# Minibinder variants against the ATP synthase epsilon chain

The target was the ATP synthase epsilon chain from Alteromonadaceae.

Target sequence: MNLDILLPNKVFAKHKNVLRVIVETLEGSYGILPNRRDCTAALAPGILTYEIESGKEIYIAIDQGIVVKKGNDVLVSVRQAIQGIGLSQLREAIKAEFLTLDEKQQEIRFAMDKLESSFLQRLTEFSTGAR

Starting minibinder sequence: HLTKEELLVLYATEMVSRQKAAFLFVVNPEEKEKVEKAFEDLQEKVAKAKSVEEVEELVDEFFERIEQ

A model of the two together, with the target as the first chain:
């Protein structure tokens, strides 16, 4: 499989010959394999794991976002991605950022997150060809 | 400290950028140009948005455009 991990303003990582990708979705942990059907899912903050041909596993702490599998291609588009720290450190950073927001700023962030959920529903319709 | 309006624009712009990448990844080649142009227009409009309600209306208009 080909894996692309994107941030809003740059490509975070790009890798070919990926054997599997493991992500945390809002509905639980999920494995993405070459033989599986196409999918879309909302990503929860968590650890993304991918295994390359050598058998090496790479661990990336990610914030919320989207995963899409289309054929042999996997796109991960997330708010943040950091290699080299654990999930607890990522969770503390996300919590600290949110707690710096005042009540009005928290309302805006919440509204945008809800609106992004409506995009996910439509993205699923597009990925299945159900338009 | 960002103002309420600046934060709205920041979050809306980042959200639209993530969705643009995902949609262009999945759409059929025949529709890619149409969807890309619709997203570019949405990106320009959310950059000037003044309220959550305005962003919601812009997103509704966007979906009407691409689902024709």
């Amino acid at each position: 499989m080909n894996l692309d991990i994107l941030l809003p303003n740059k490509v975070f990582a790009k890798h070919k010959n990926v054997l599997r990708v493991i992500v945390e979705t809002l509905e639980g942990s999920y494995g993405i394999l070459p033989n599986r059907r196409d999918c879309t899912a909302a990503l929860a903050p968590g650890i993304l794991t991918y295994e390359i041909e050598s058998g090496k596993e790479i661990y990336i702490a990610i914030d919320q976002g989207i995963v899409v599998k289309k054929g042999n291609d996997v796109l991960v588009s997330v708010r943040q991605a950091i290699q080299g720290i654990g999930l607890s450190q990522l969770r503390e950073a996300i919590k600290a950022e949110f707690l710096t927001l005042d009540e009005k700023q928290q309302e805006i962030r919440f509204a945008m997150d809800k609106l992004e959920s409506s995009f996910l529903q439509r993205l699923t319709e597009f990925s299945t060809g159900a338009r | 400290h960002l103002t309420k309006e600046e934060l709205l624009v920041l979050y809306a712009t980042e959200m639209v950028s993530r969705q643009k990448a995902a949609f262009l990844f999945v759409v059929n080649p025949e529709e890619k140009e149409k969807v890309e142009k619709a997203f570019e227009d949405l990106q320009e409009k959310v950059a000037k948005a003044k309220s959550v309600e305005e962003v919601e209306e812009l997103v509704d208009e966007f979906f009407e455009r691409i689902e024709q």

All structures and binding outcomes described here were predicted by computation rather than measured.

Variant 1. K4F ranked worse than the starting design, which remained the template. Lys4, near the start of the binder's first helix, had rested against target Ile108, and the phenylalanine kept that contact while adding target Lys104. Elsewhere, however, binder Tyr11, Gln19 and Phe25 lost their packing against target Met112, Glu116 and Val74, respectively. The extra aromatic surface may have come at the price of a poorer fit along the helix.

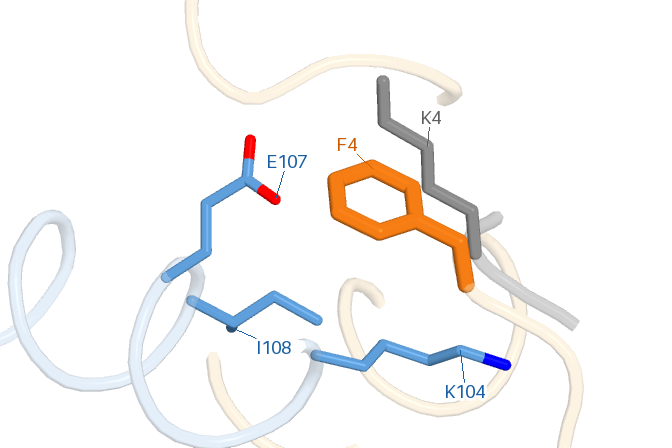
K4F beside target Lys104, Glu107 and Ile108, with the old side chain in gray, the new one in orange and the target's residues in blue. Here and below, any dashes link polar atoms that lie close in one sampled model; the text follows the consensus of the predictions, so the two can differ.

Variant 2. E31Q left the ranking essentially unchanged and was not kept. Glu31, in the binder's second helix, had formed a salt bridge with target Arg131, whereas the neutral glutamine only grazed target Phe126. Binder Ala22 picked up a contact with target Ile66. The salt bridge seemed to contribute little, as is common for an ion pair at the end of a chain.

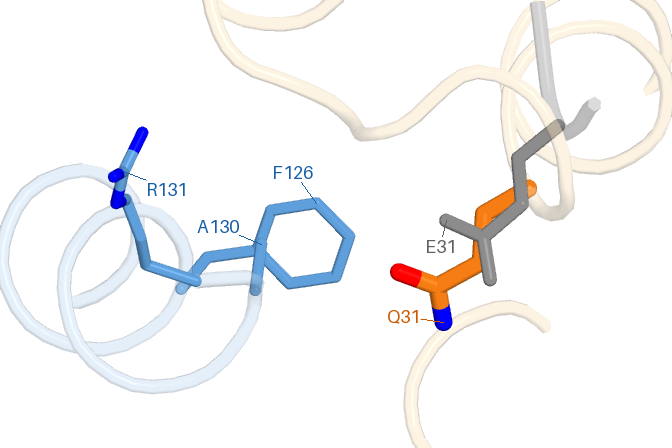
E31Q with target Phe126, Ala130 and Arg131.

Variant 3. S17E came out level with the template and was set aside. In the binder's first helix, Ser17 had made a hydrogen bond to the backbone of target Pro8. Glutamate gave up that bond and lay against Pro8 and Asn9 in the same target loop, apparently an even trade.

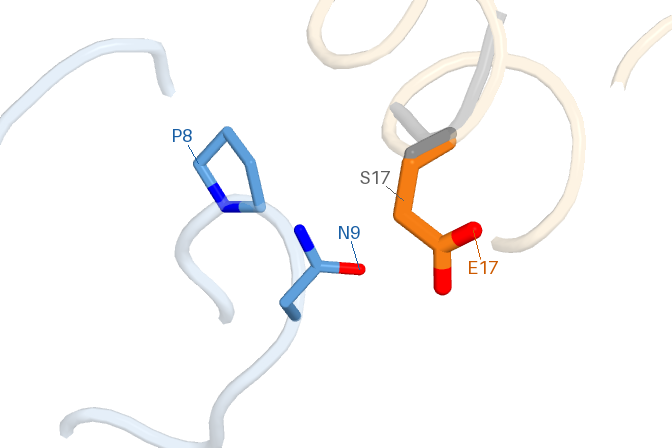
S17E next to target Pro8 and Asn9.

Variant 4. F63L outperformed the template in silico and took its place. Phe63, in the binder's third helix, had packed against target Phe119 and Arg122. Leucine retained both, added target Ser118 and made a backbone hydrogen bond with Arg122. Binder Val26, Glu31 and Val35 all came into contact with target Phe126, and binder Glu67 was no longer close to the like charge of target Glu125, although binder Phe39 lost touch with target Phe119. A smaller, still hydrophobic side chain probably let the binder settle more snugly onto the target's long helix.

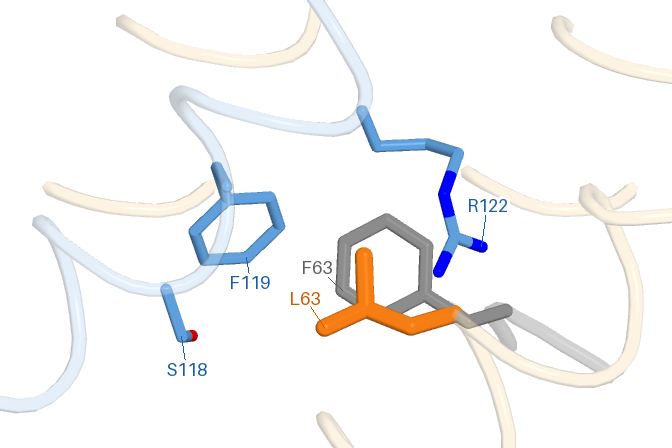
F63L with target Ser118, Phe119 and Arg122.

Variant 5. R18K ranked about the same as the template and was not adopted. Arg18, in the binder's first helix, had made a backbone hydrogen bond with target Ser77, packed on target Val78 and Arg79, and formed a salt bridge with target Glu116. Lysine preserved all of this, adding packing on Ser77 and a hydrogen bond to target Gln64. The binder's N-terminal end also rearranged: Leu2 moved its backbone hydrogen bond from target Gln105 to Lys104, and Lys4 left target Ile108 to pair with Glu107. The two long, positive side chains looked interchangeable at position 18.

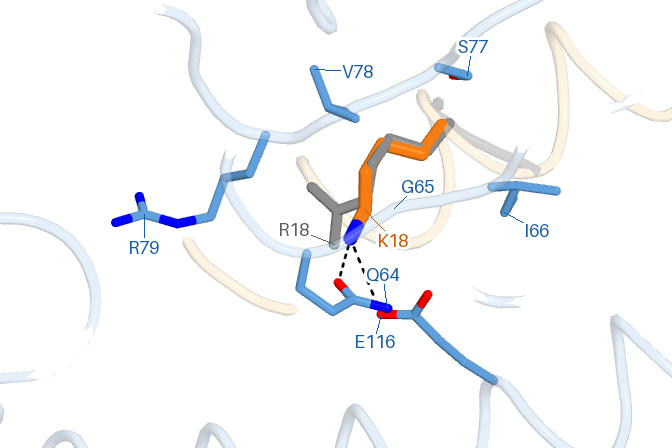
R18K among target Gln64, Ser77, Val78, Arg79 and Glu116.

Variant 6. A22Q was predicted to destabilize the complex severely and was discarded. Ala22, in the binder's first helix, had been tucked against target Ile66 and Leu123, where one of the target's strands meets its long helix. With glutamine there, no reliable binding mode emerged, so there were no new contacts to read. Most likely this hydrophobic spot had too little room for a long polar side chain.

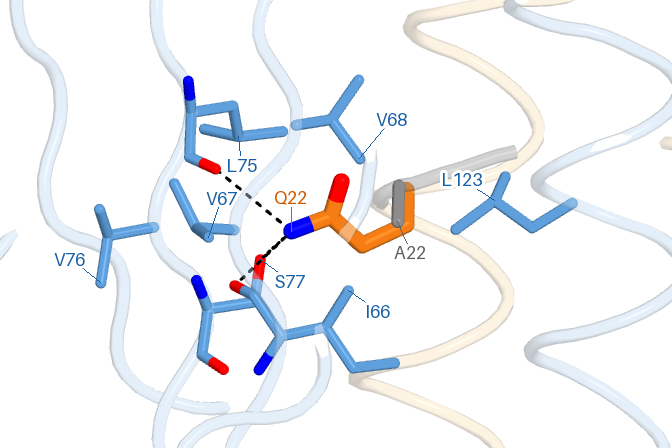
A22Q with target Ile66, Val68, Leu75, Ser77 and Leu123.

Variant 7. F23R+F62L came out behind in the prediction, and the template stood. Phe23, in the binder's first helix, had spanned target Phe119, Arg122, Leu123 and Phe126, but arginine held only the last two. In the third helix, Leu62 still touched target Phe119, as Phe62 had. Binder Arg18 also lost its backbone hydrogen bond with target Ser77 and its packing on Arg79. Putting a charge on a largely hydrophobic patch, near the target's own Arg122, was the more obvious suspect, but neither mutation was tested alone.

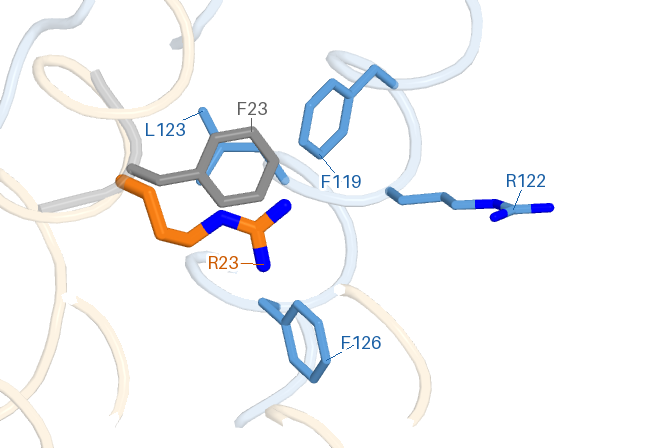
F23R facing target Phe119, Arg122, Leu123 and Phe126.

Variant 8. Q19K+V26Q underperformed the template by a wide margin in silico and was dropped. Both sites lay in the binder's first helix. Gln19 had packed against target Glu116 and Phe119 and hydrogen-bonded to the former, while Val26 had touched target Val68, Phe126 and Ser127 and made a backbone hydrogen bond with target Lys70. The double mutant could not be placed on the target with any certainty. Burying a lysine charge beside Phe119 or swapping a compact valine for a polar glutamine could each have been costly, and their effects could not be separated.

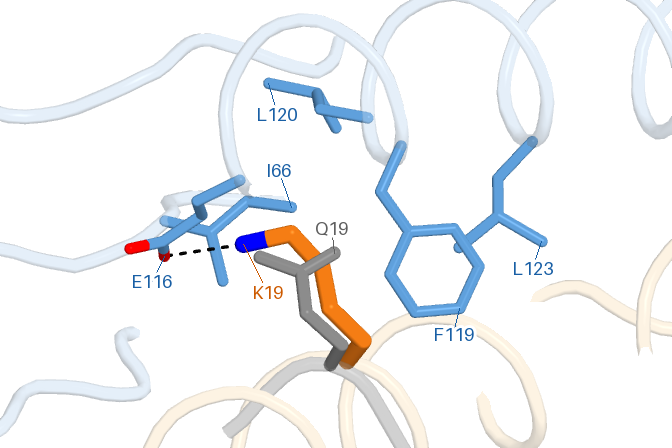
Q19K with target Ile66, Glu116, Phe119, Leu120 and Leu123.

Variant 9. R18I was predicted to stabilize the complex and became the template. Isoleucine gave up the salt bridge with target Glu116, but kept the backbone hydrogen bond with target Ser77 and packed along Ser77, Val78 and Arg79. The binder's N-terminal end rearranged just as it had with R18K, which brought no gain, so that shift was unlikely to be the cause. More plausibly, a compact hydrophobic side chain suited this stretch of the target better than either arginine or lysine, both of which put a positive charge near Arg79.

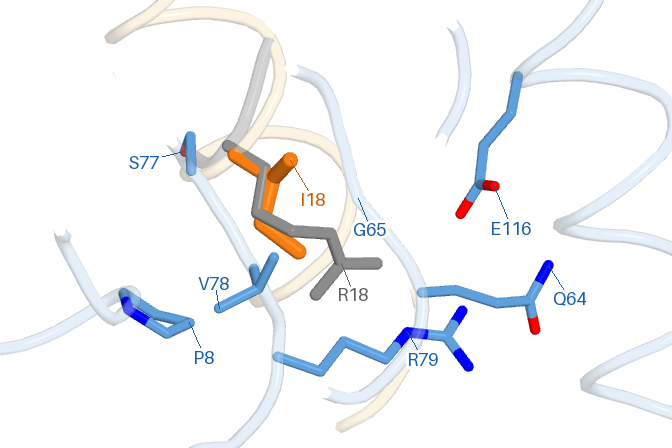
R18I among target Gln64, Ser77, Val78, Arg79 and Glu116.

Variant 10. Y11R+A12S ranked better, and both mutations were carried into the template. Tyr11, in the binder's first helix, had hydrogen-bonded to target Gln105 and packed against Gln105, Ile108 and Arg109. Arginine kept Ile108 and otherwise lay against target Met112 and Arg79. Ser12 only brushed target Met112, like the alanine before it, and binder Leu8 lost its contact with target Ile108. The contacts did not readily explain the gain, since a hydrogen bond disappeared and two positive charges came close together. Neither mutation could be credited individually.

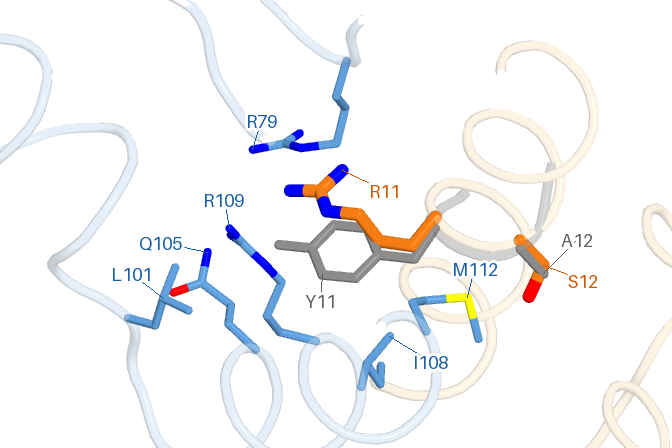
Y11R and A12S with target Arg79, Gln105, Ile108, Arg109 and Met112.

Variant 11. I66T made no real difference to the ranking and was not retained. Binder Ile66, late in the third helix, had packed on target Phe126, and threonine replaced that contact with a hydrogen bond to target Arg122. Binder Leu42 gained a contact with target Phe119, while binder Leu63 lost one and binder Arg11 came away from target Met112. These gains and losses appeared to cancel.

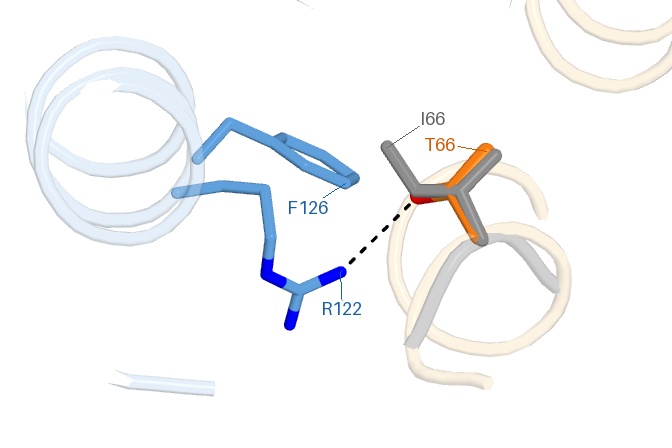
I66T with target Arg122 and Phe126.

Variant 12. M15Y came out far behind in the prediction and was rejected. Met15, midway along the binder's first helix, had nestled among target Met112, Leu115, Glu116 and Phe119. With tyrosine the binder adopted a different pose, in which the ring touched target Leu6, Leu7, Pro8 and Ser77 and kept only Met112 of the old partners. A flexible methionine can mold itself to a hydrophobic site, whereas the rigid, hydroxyl-tipped ring probably could not fit in the original arrangement.

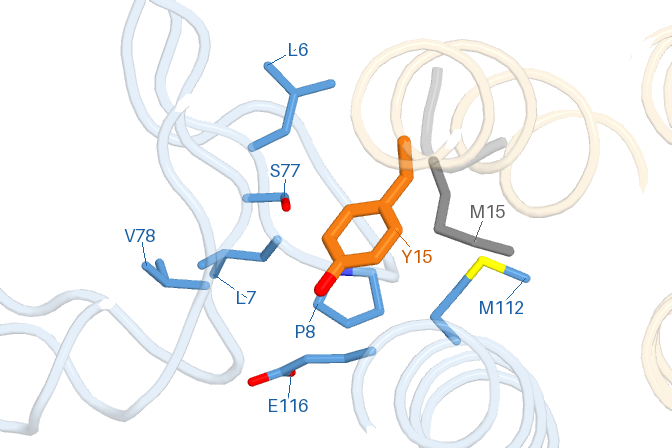
M15Y with target Leu6, Leu7, Pro8, Ser77, Met112 and Glu116, the old binder laid onto the new pose.

Variant 13. E67I performed on a par with the template in silico and was left out. Glu67, just past the binder's third helix, had been lying against target Arg122, by then without the salt bridge seen in the starting design. Isoleucine kept the contact and also reached target Arg131, while binder Ala22 lost target Leu123. A negative charge did not seem necessary here.

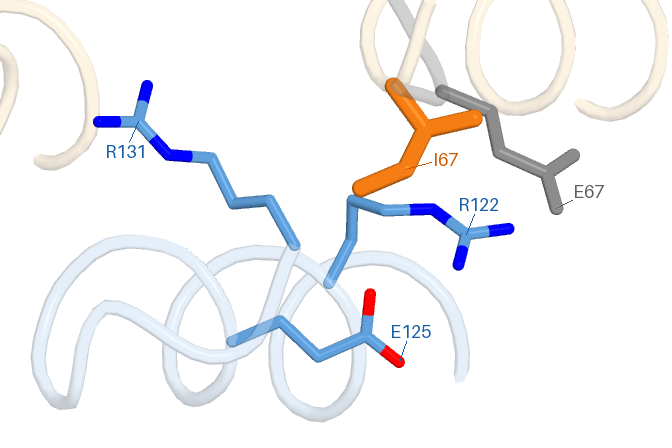
E67I near target Arg122, Glu125 and Arg131.

Variant 14. K4H was predicted to leave the stability of the complex about the same, so the template was unchanged. Binder Lys4 now formed a salt bridge with target Glu107. Histidine replaced it with a hydrogen bond to the same residue and packed against target Lys104 and Ile108. Phenylalanine had touched those two as well without bonding to Glu107, which hinted that a polar group was useful, though that comparison involved an earlier template.

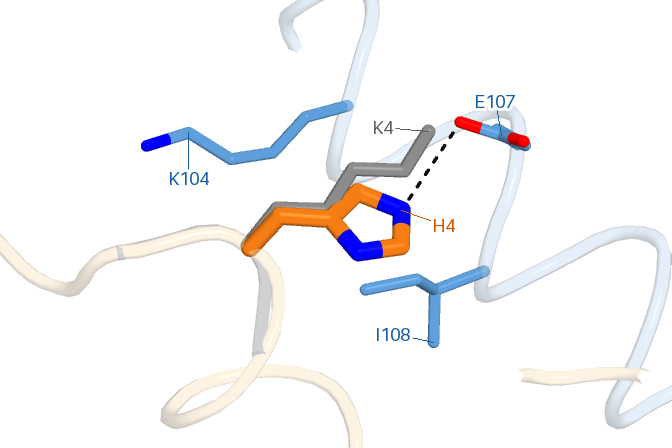
K4H beside target Lys104, Glu107 and Ile108.

Variant 15. T3I ranked far worse and was not taken forward. Thr3, in the loop leading into the binder's first helix, had made only a glancing contact with target Lys104, yet the isoleucine variant yielded no trustworthy complex. So slight a contact could not account for this. An effect within the binder was possible, since threonine often caps the start of a helix with a hydrogen bond that isoleucine cannot make.

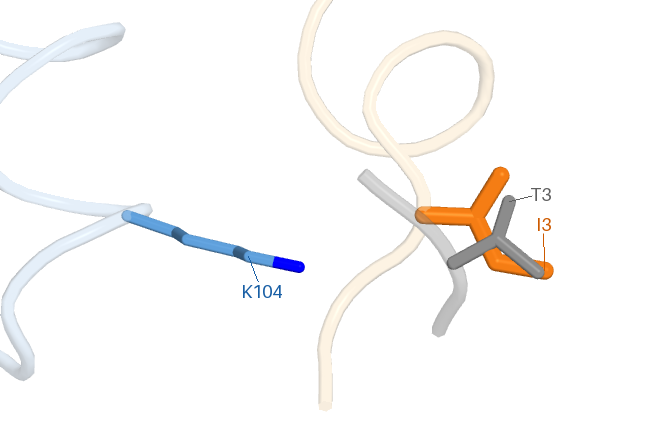
T3I near target Lys104.

Variant 16. T3Q ranked level with the template, which stayed in place. Glutamine made no persistent contact with the target, so the light touch of binder Thr3 on target Lys104 appeared dispensable. Because glutamine is a poor helix cap, the result also weakened the capping explanation for T3I. The position may simply have tolerated polar side chains better than a hydrophobic one.

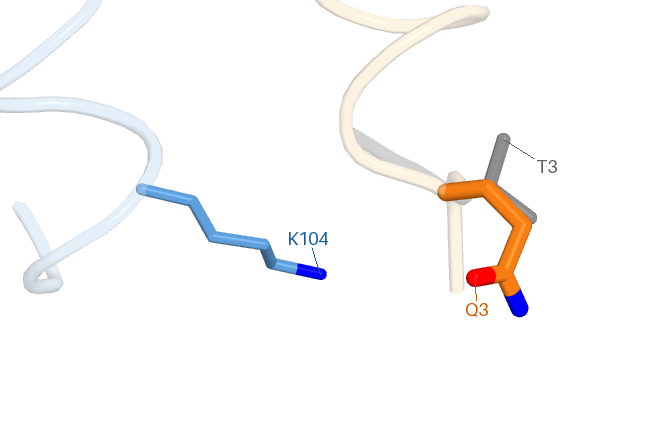
T3Q near target Lys104.

Variant 17. V27L came out neither ahead nor behind and was not kept. In the loop after the binder's first helix, leucine packed on target Phe126 just as valine had. Binder Ala22 lost its contact with target Leu123, and binder Glu31 its salt bridge with target Arg131. As with E31Q, that ion pair seemed to go without a net penalty.

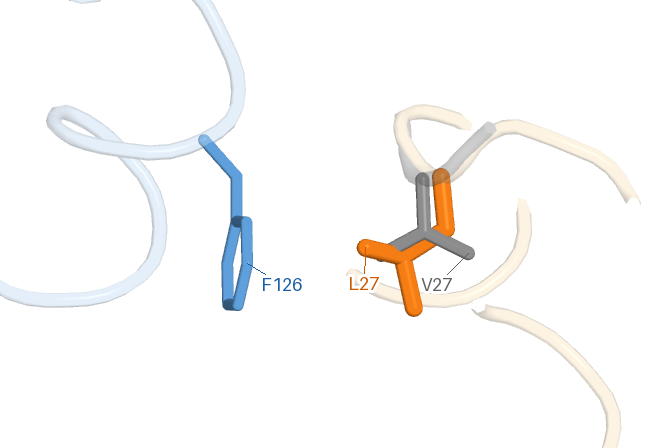
V27L against target Phe126.

Variant 18. N28S+E57K was predicted to bind about as well as the template and did not replace it. Neither position 28, in the loop after the binder's first helix, nor position 57, in its third helix, made lasting contact with the target before or after mutation. Binder Glu31 gained a contact with target Phe126. The neutral result was consistent with both sites lying outside the interface.

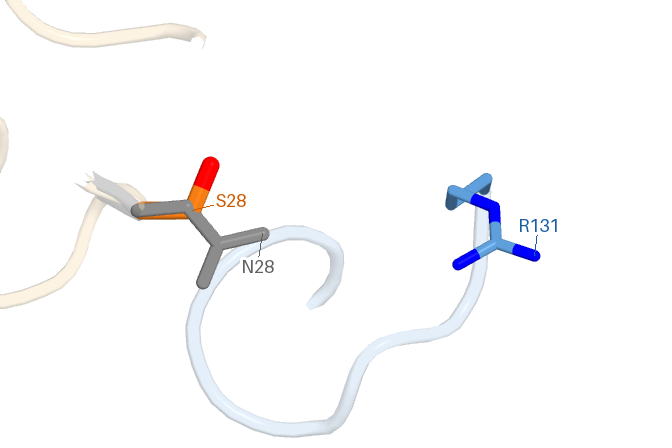
N28S with target Arg131.

The best design overall was variant 10, which carried Y11R+A12S+R18I+F63L. It ranked far better than the starting design, and its interface was predicted with confidence.

Final sequence: HLTKEELLVLRSTEMVSIQKAAFLFVVNPEEKEKVEKAFEDLQEKVAKAKSVEEVEELVDEFLERIEQ

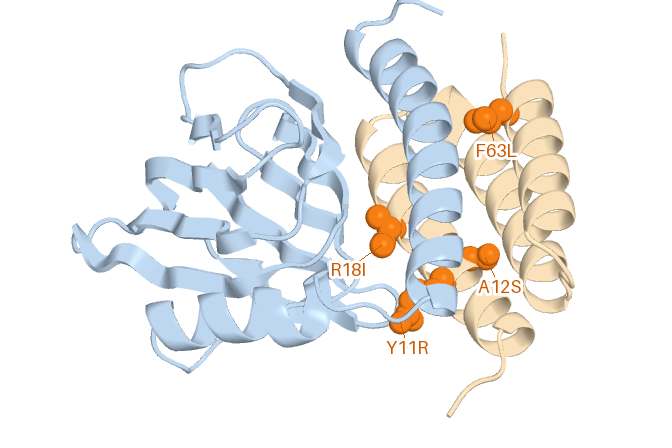
The whole final complex, with the target in pale blue, the binder in pale orange and the side chains that differ from the start as orange spheres.

For this target, the predictions favored a closely fitting, mostly hydrophobic surface along the long helix, especially over target Met112, Leu115, Phe119, Leu123 and Phe126. Binder Met15, Gln19, Ala22, Phe23 and Val26 carried much of that surface, supported by Val59, Phe62 and Leu63 in the third helix. Binder Ile18, Phe25 and Val26 extended the interface onto the target's strands. The preferred side chains were a flexible methionine at binder position 15, a compact hydrophobic residue at 18, a small one at 22, and leucine rather than phenylalanine at 63. Arg11 with Ser12 was favored as a pair, for reasons that remained unclear.

The predictions argued against tyrosine at binder position 15, glutamine at 22 and the hydrophobic replacements tried at 3 and 4. They also favored keeping Gln19, Phe23, Val26 and Phe62, although these were changed only in pairs. Binder positions 17, 27, 28, 31, 57, 66 and 67 accepted the substitutions tried, and the salt bridges to target Glu116 and Arg131 appeared expendable. On the whole, predicted binding seemed to depend more on side chains of the right size in the hydrophobic center than on charge pairing around it.